A binder for this site has to cover a shallow, greasy patch of helices while also accommodating the charged side chains around its rim. The target is an acyl-CoA dehydrogenase C-terminal domain-containing protein from Micrococcaceae, and the binder is a 65-residue miniprotein. All structures and binding effects here are computed, not measured.

Target: MATFLNMVAPAAALGAAENALEVFGDLMKVRKVKQTTQARQADSPLAQARFSQAYGQVATARLHWQEAVRVVSAAYDRRPVAFSDDERARYRLSLGLSGAASAEAVRLILTGSGGSVHRLTHPLQRIQRDVNVLLNHASLTMDPILEQAGRGLLDLGFSIPAEQF

Starting binder: SSMIEFLKMLLEVLDEWLKQFEDSDDPDDQEMYRILMYAKGFFRHVLESLEKEAEDDDDDDDDDR

The two are predicted to dock like this:
Amino acid sequence: MATFLNMVAPAAALGAAENALEVFGDLMKVRKVKQTTQARQADSPLAQARFSQAYGQVATARLHWQEAVRVVSAAYDRRPVAFSDDERARYRLSLGLSGAASAEAVRLILTGSGGSVHRLTHPLQRIQRDVNVLLNHASLTMDPILEQAGRGLLDLGFSIPAEQF
Amino acid sequence: SSMIEFLKMLLEVLDEWLKQFEDSDDPDDQEMYRILMYAKGFFRHVLESLEKEAEDDDDDDDDDR
């Protein structure tokens, strides 16, 4: 149960980031850079670089989340179910980094949409609202996750019971 | 079990959680439902990728008879 709760918030952030990236990429191909030109946003080197940065953050977040799954599933395959202290720290670090990278991807996408926010299509406007709510939840969730990871990495002992991992 | 089995368990638990919010008139529950749907989309995406990788590896070995 606790492991499920720890994994859902970063996964929600990552899913929202993936959706935003797809929608933004599609919109870049049809939107103009300025009102006075025919050049698409996708033809702008600056916009291309920002898309690549957001895409990279999503890819990074995904790798971290999948590493957390690998560690957790391996621990759950043991009898009795067992986590080493190193595994506890690493799985939580991976989840926290996944959430952080997801949030950064969304920030890059929203910043890249800058002065055209009032011209956003309905799907991106909806994603923007949902992401704002999610970032508030993910921010609160990530700090406790990263705290325990940090305690493990610094060899300070965890401050939560083993059953809550 | 495998990563795939663990992810299927997570998705089942997430689906039960979603049912608790799906029919609520509370705006906070409706908001949570939308947020959790992002997680569901991501879980399905990862699960499909891992199942495809596992199937391709096993099928190649089994087809050498």

Each mutant is built on the template, the best design so far, and replaces it only by beating it. Changed residues are the binder's; the partners they touch are the target's.

The first mutant carries S2R in helix 1 and V46A in helix 2. Ser2 grazes the target's Ser73 and Asp77, and Val46 grazes Gln66. Predicted engagement improves, making this the template. Arg2 lies along Ser73 and Ala74 and forms a salt bridge with Asp77, a plausible gain, while Ala46 makes no lasting contact.

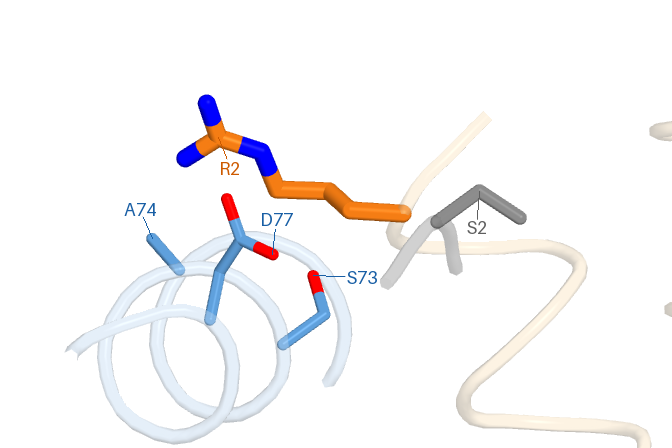
S2R beside Ser73, Ala74 and Asp77, with the old side chain gray, the new one orange and target residues blue. Throughout, dashed lines are the polar contacts of just the one model drawn; a bond that most other predictions lack is treated as absent in the text.

Next come L7M, L14V and R34N. In helix 1, Leu7 touches Val69 and Leu14 touches Phe4; in helix 2, Arg34 pairs with Asp130. The binder is predicted to hold far less tightly. Met7 shifts to Trp65, Val14 hardly reaches Val8, and Asn34 loses the salt bridge. Any of these could contribute.

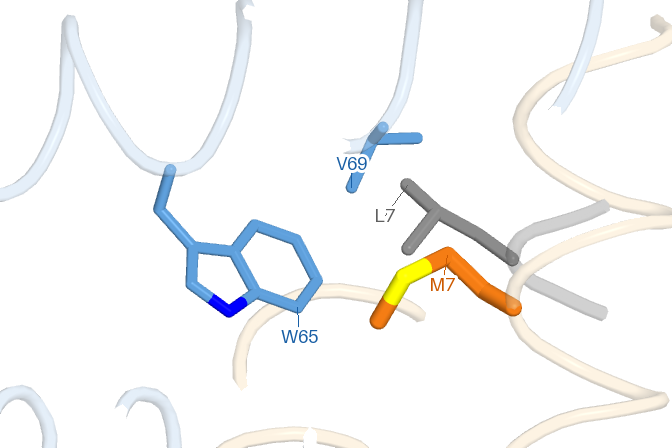
L7M beside the target's Trp65 and Val69.

M3E and F43V alter Met3, which rests on Val69 and Arg70, and Phe43, which rests on Ala11 and Trp65. This mutant outperforms the template in the prediction and replaces it. Glu3 keeps both partners, and Val43 keeps Trp65. The binder's Leu7 and Leu10 now also meet Trp65, perhaps because the smaller valine lets helix 1 settle.

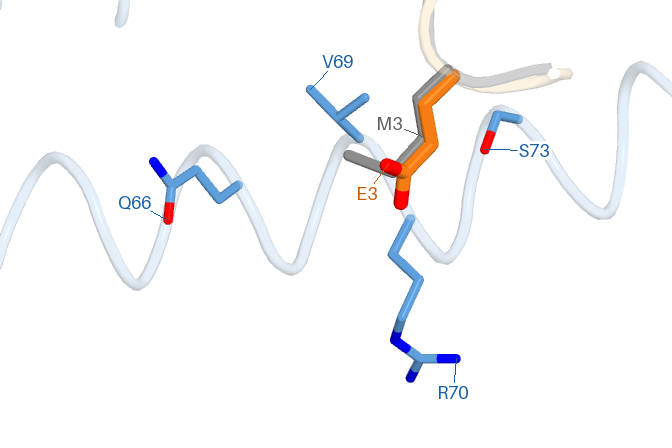
M3E with the target's Val69, Arg70 and Ser73.

L10Y and Y38W enlarge two residues. Leu10 contacts Phe4, Met7 and Trp65; Tyr38 covers Ala12, Gly15 and Ala16 and hydrogen-bonds to Asp130. No effect on affinity is expected. Tyr10 trades Trp65 for backbone hydrogen bonds at Phe4 and Val8. Trp38 adds Asn19 and Ile127 and keeps the Asp130 bond, apparently doing tyrosine's job.

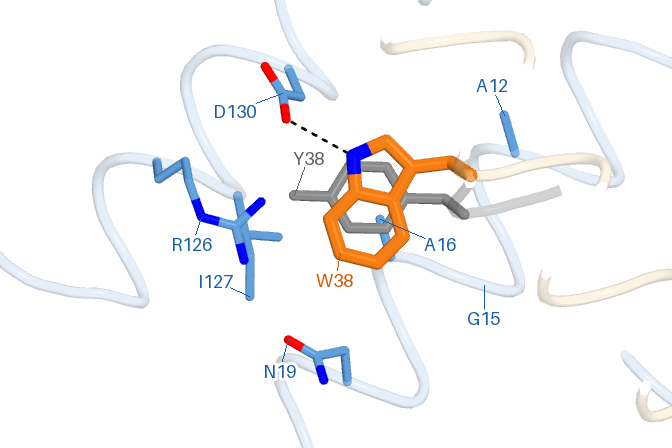
Y38W among the target's Ala12, Gly15, Asn19, Ile127 and Asp130.

R34N returns with V43T. Arg34 bridges to Asp130, despite lying near the target's Arg126, and Val43 touches Trp65. Predicted affinity worsens. Both replacements only brush the target, so the lost charge pair, the lost hydrophobic contact or both may be responsible.

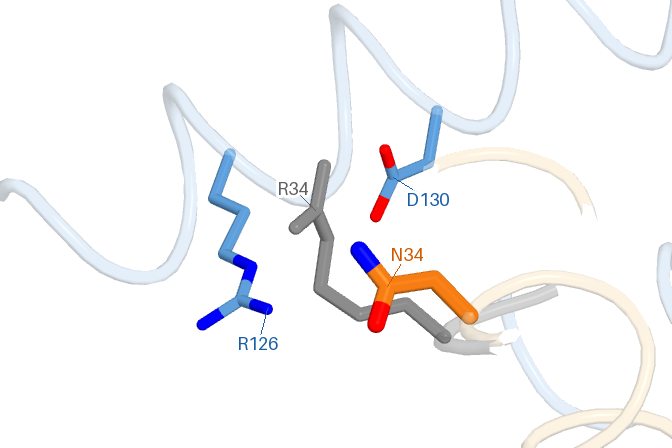
R34N near the target's Arg126 and Asp130.

R34K revisits that salt bridge, while F42M replaces a ring lying against Ala11, Leu14, Glu18, Arg62 and Trp65. Modelled engagement is comparable to the template's. Lys34 preserves the bridge and Met42 keeps the three hydrophobic partners, which likely suffices.

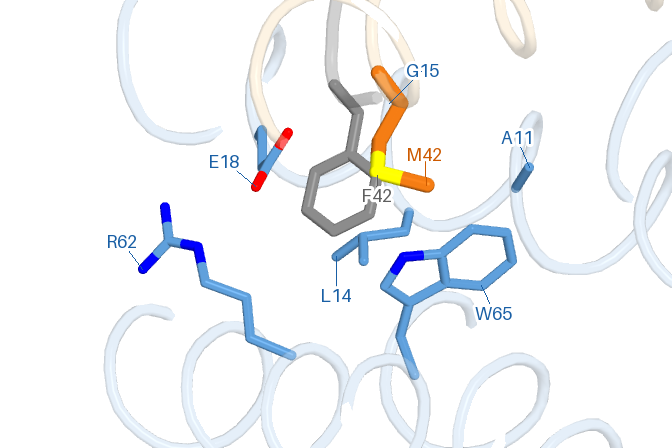
F42M with the target's Ala11, Leu14 and Trp65.

F21Y, E31Q and H45R arrive together. Phe21 has no steady partner, Glu31 touches Val133, and His45 skims Glu18. The mutant is predicted to bind more tightly and becomes the template. Tyr21 still makes no steady contact, but Gln31 hydrogen-bonds to Asp130 and Arg45 forms a salt bridge with Glu18. Both suit an acidic rim, though their contributions cannot be separated.

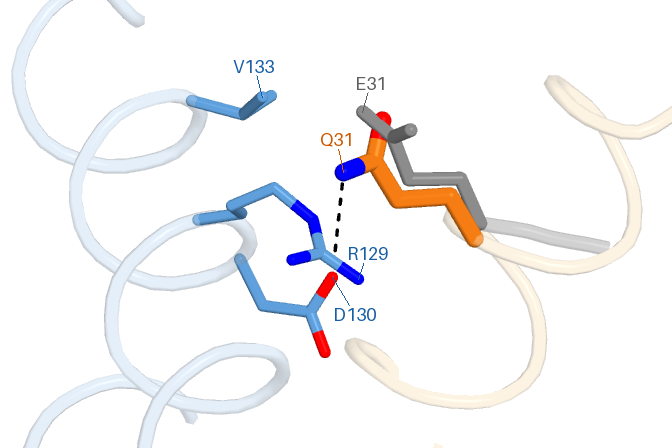
E31Q near the target's Arg129, Asp130 and Val133.

F6H and Y38L replace two aromatics. Phe6 nestles among Phe4, Met7, Val72, Ser73 and Tyr76, while Tyr38 spans Ala12 to Asp130. The pair is predicted to underperform the template. His6 hydrogen-bonds to Ser73 but loses most hydrophobic partners, and Leu38 loses Gly15 and the Asp130 hydrogen bond. Poorer coverage is a likely cause.

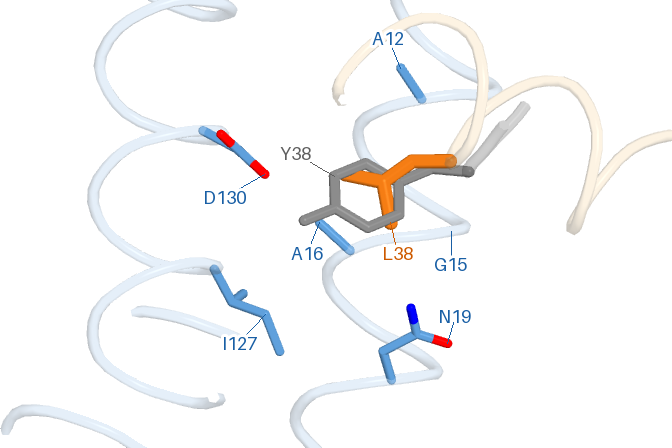
Y38L over the target's Ala12, Gly15, Ala16 and Asp130.

M9R, L14I and W17M all lie in helix 1. Met9 grazes Tyr76, Leu14 touches Val8, and Trp17 covers Phe4, Leu5 and Val8. The expected effect on affinity is neutral. Met17 retains only Val8 and Ile14 scarcely reaches it, but Arg9 lies against Phe4 and Tyr76, possibly compensating.

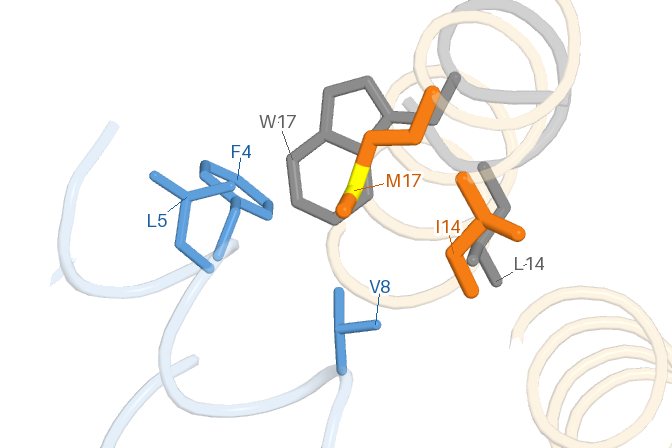
W17M and L14I beside the target's Phe4, Leu5 and Val8.

Now take E3L, Y38E and A46G. Glu3 sits on Val69 and Arg70, Tyr38 bonds to Asp130, and Ala46 brushes Trp65. Predicted affinity falls sharply. No reliable bound structure emerges, so contacts cannot explain it. Glu38 could repel Asp130, and glycine tends to destabilize helices.

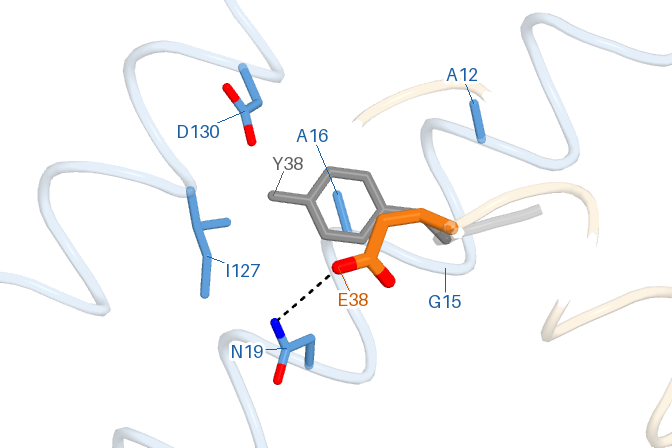
Y38E with the target's Ala12, Gly15, Ala16 and Asp130.

L7I, V13A and F42V alter the contacts of Leu7 with Trp65 and Val69, Val13 with Phe4, and Phe42 with Ala11, Leu14, Glu18 and Trp65. Computed engagement is about unchanged. Of these, only the Glu18 contact disappears, suggesting that position 42 needs no ring.

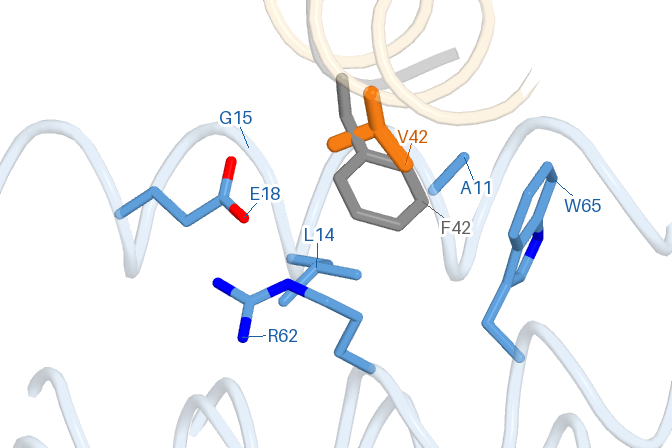
F42V facing the target's Ala11, Leu14, Glu18 and Trp65.

L10Y reappears with R45L. Leu10 touches Phe4, Met7 and Trp65, and Arg45 pairs with Glu18. Binding is expected to be weaker. Tyr10 repeats its backbone hydrogen bonds, while Leu45 has no steady partner. Since Tyr10 was tolerated in an earlier combination, the missing salt bridge is the likelier cause.

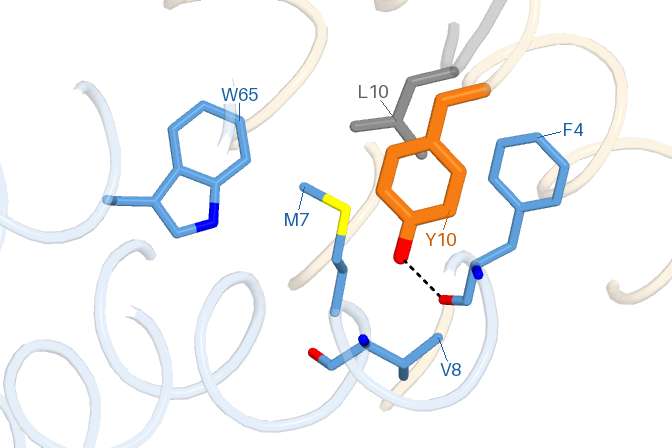
L10Y among the target's Phe4, Met7, Val8 and Trp65.

V43F and R45S change Val43, on Trp65, and again Glu18's partner. The model has this binder underperforming the template. Phe43 adds Val8 and Ala11, but the binder's Leu14 and Trp17 lose Val8, and Ser45 merely grazes Arg62. Crowding, the lost bridge or both could explain it.

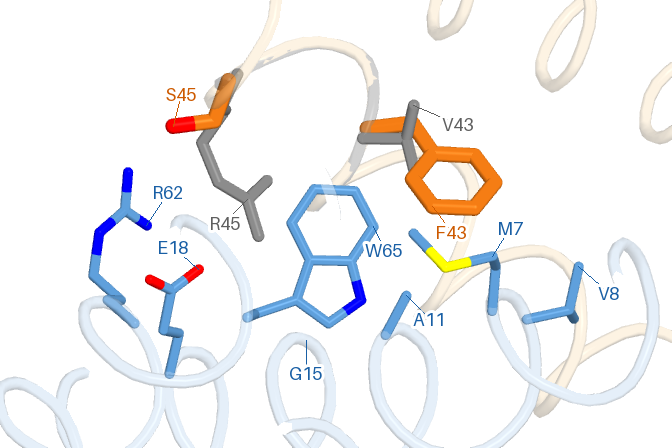
V43F and R45S near the target's Val8, Ala11, Glu18 and Trp65.

E3R, Q31L and F42T affect Glu3 on Val69 and Arg70, Gln31 bonded to Asp130, and Phe42 in the hydrophobic patch. Little change in affinity is expected. Arg3 keeps both partners and adds Ser73, so negative charge seems unnecessary there. Leu31 rests on Asp130 and Val133, and Thr42 keeps the hydrophobic partners while hydrogen-bonding to the backbone of Ala11 and Gly15.

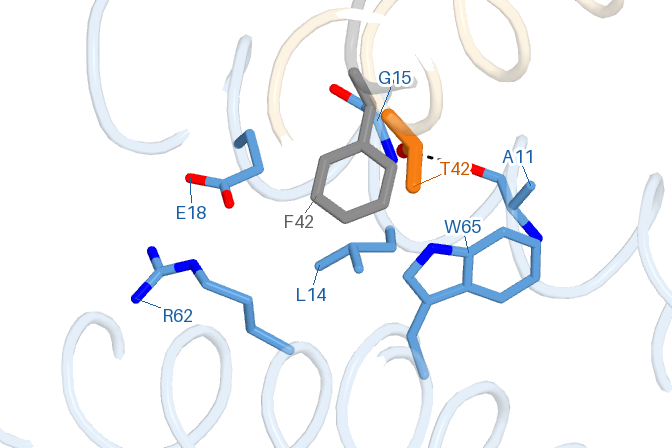
F42T with the target's Ala11, Leu14, Gly15 and Trp65.

R2W, E3A and R34L remove three charges: Arg2 along Ser73, Ala74 and Asp77, Glu3 beside Val69 and Arg70, and Arg34 at Asp130. Predicted affinity is much worse. Trp2 hydrogen-bonds to Asp77, but Ala3 hardly reaches the surface, and Leu34 touches Asp130 without pairing its charge. Both losses may matter.

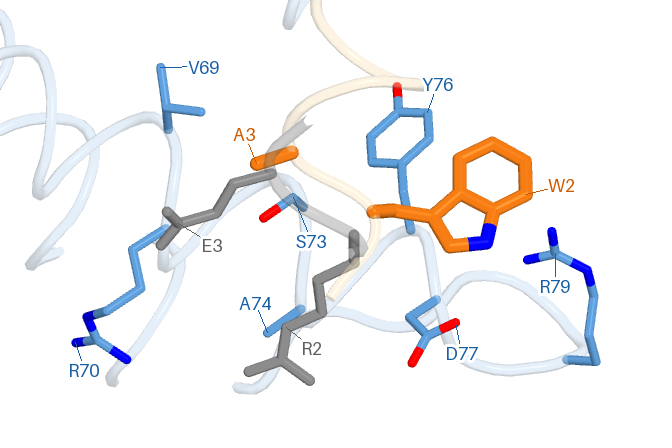
R2W and E3A near the target's Val69, Arg70, Ser73 and Asp77.

L7Q and L14I change Leu7, on Trp65 and Val69, and Leu14, on Val8. Modelled engagement matches the template's. Gln7 keeps Val69 and hydrogen-bonds to Trp65, perhaps offsetting lost packing, while Ile14 again only skims Val8.

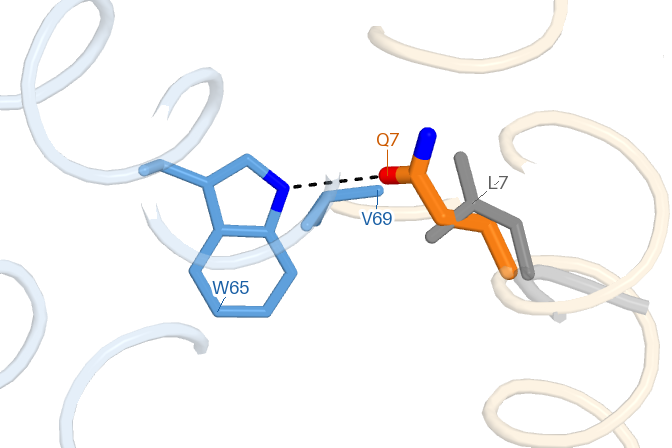
L7Q beside the target's Trp65 and Val69.

E3F and W17F alter both ends of helix 1, where Glu3 meets Val69 and Arg70 and Trp17 covers Phe4, Leu5 and Val8. Computed binding is far weaker. Phe3 keeps only Val69 and Phe17 only Leu5, while the binder's Phe6 loses Ser73 and Tyr76. The helix may be seated less well.

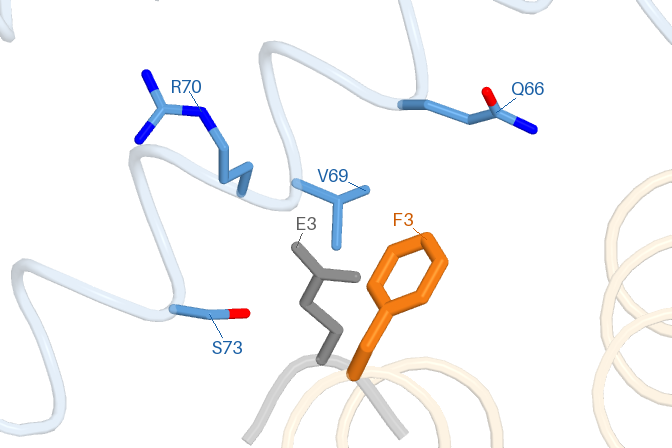
E3F with the target's Val69, Arg70 and Ser73.

E3P and A39D replace that same glutamate and Ala39, which fits against Ala11 and Ala12. The prediction puts this mutant far below the template, with no trustworthy bound structure. Asp39 would presumably bury a charge in a tight nonpolar spot, and proline may disturb helix 1.

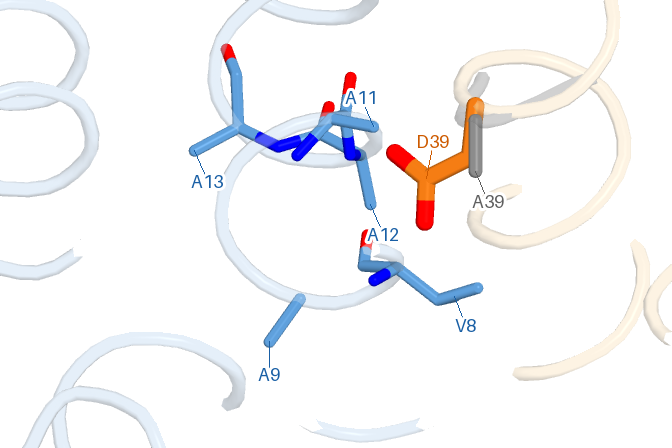
A39D laid onto the template's pose, near the target's Val8, Ala11 and Ala12.

The best design carries S2R, M3E, F21Y, E31Q, F43V, H45R and V46A. It is predicted to bind far better than the start, with a confidently modelled interface.

Final binder: SREIEFLKMLLEVLDEWLKQYEDSDDPDDQQMYRILMYAKGFVRRALESLEKEAEDDDDDDDDDR

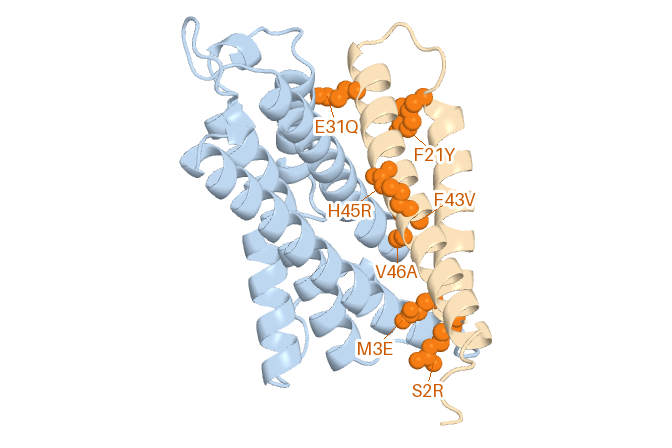
The final complex, with the target pale blue, the binder pale orange and side chains differing from the start as orange spheres.

The predictions favor a hydrophobic center edged with positive charges, although every mutant combines changes, so individual roles are inferred. Binder residues Phe6, Leu10 and Trp17 cover the patch around the target's Phe4. Position 38 appears to want a large aromatic that can hydrogen-bond to Asp130, with a small alanine at 39 and valine at 43. At the rim, the favored residues are arginine or lysine at 34 for Asp130, arginine at 45 for Glu18, and arginine at 2 near Asp77. Position 3 fares best with a long, charged side chain of either sign, while 7, 31 and 42 accept several chemistries.

The predictions argue against removing the positive charges at 34 and 45, putting acids at 38 or 39, or placing alanine, leucine, phenylalanine or proline at 3.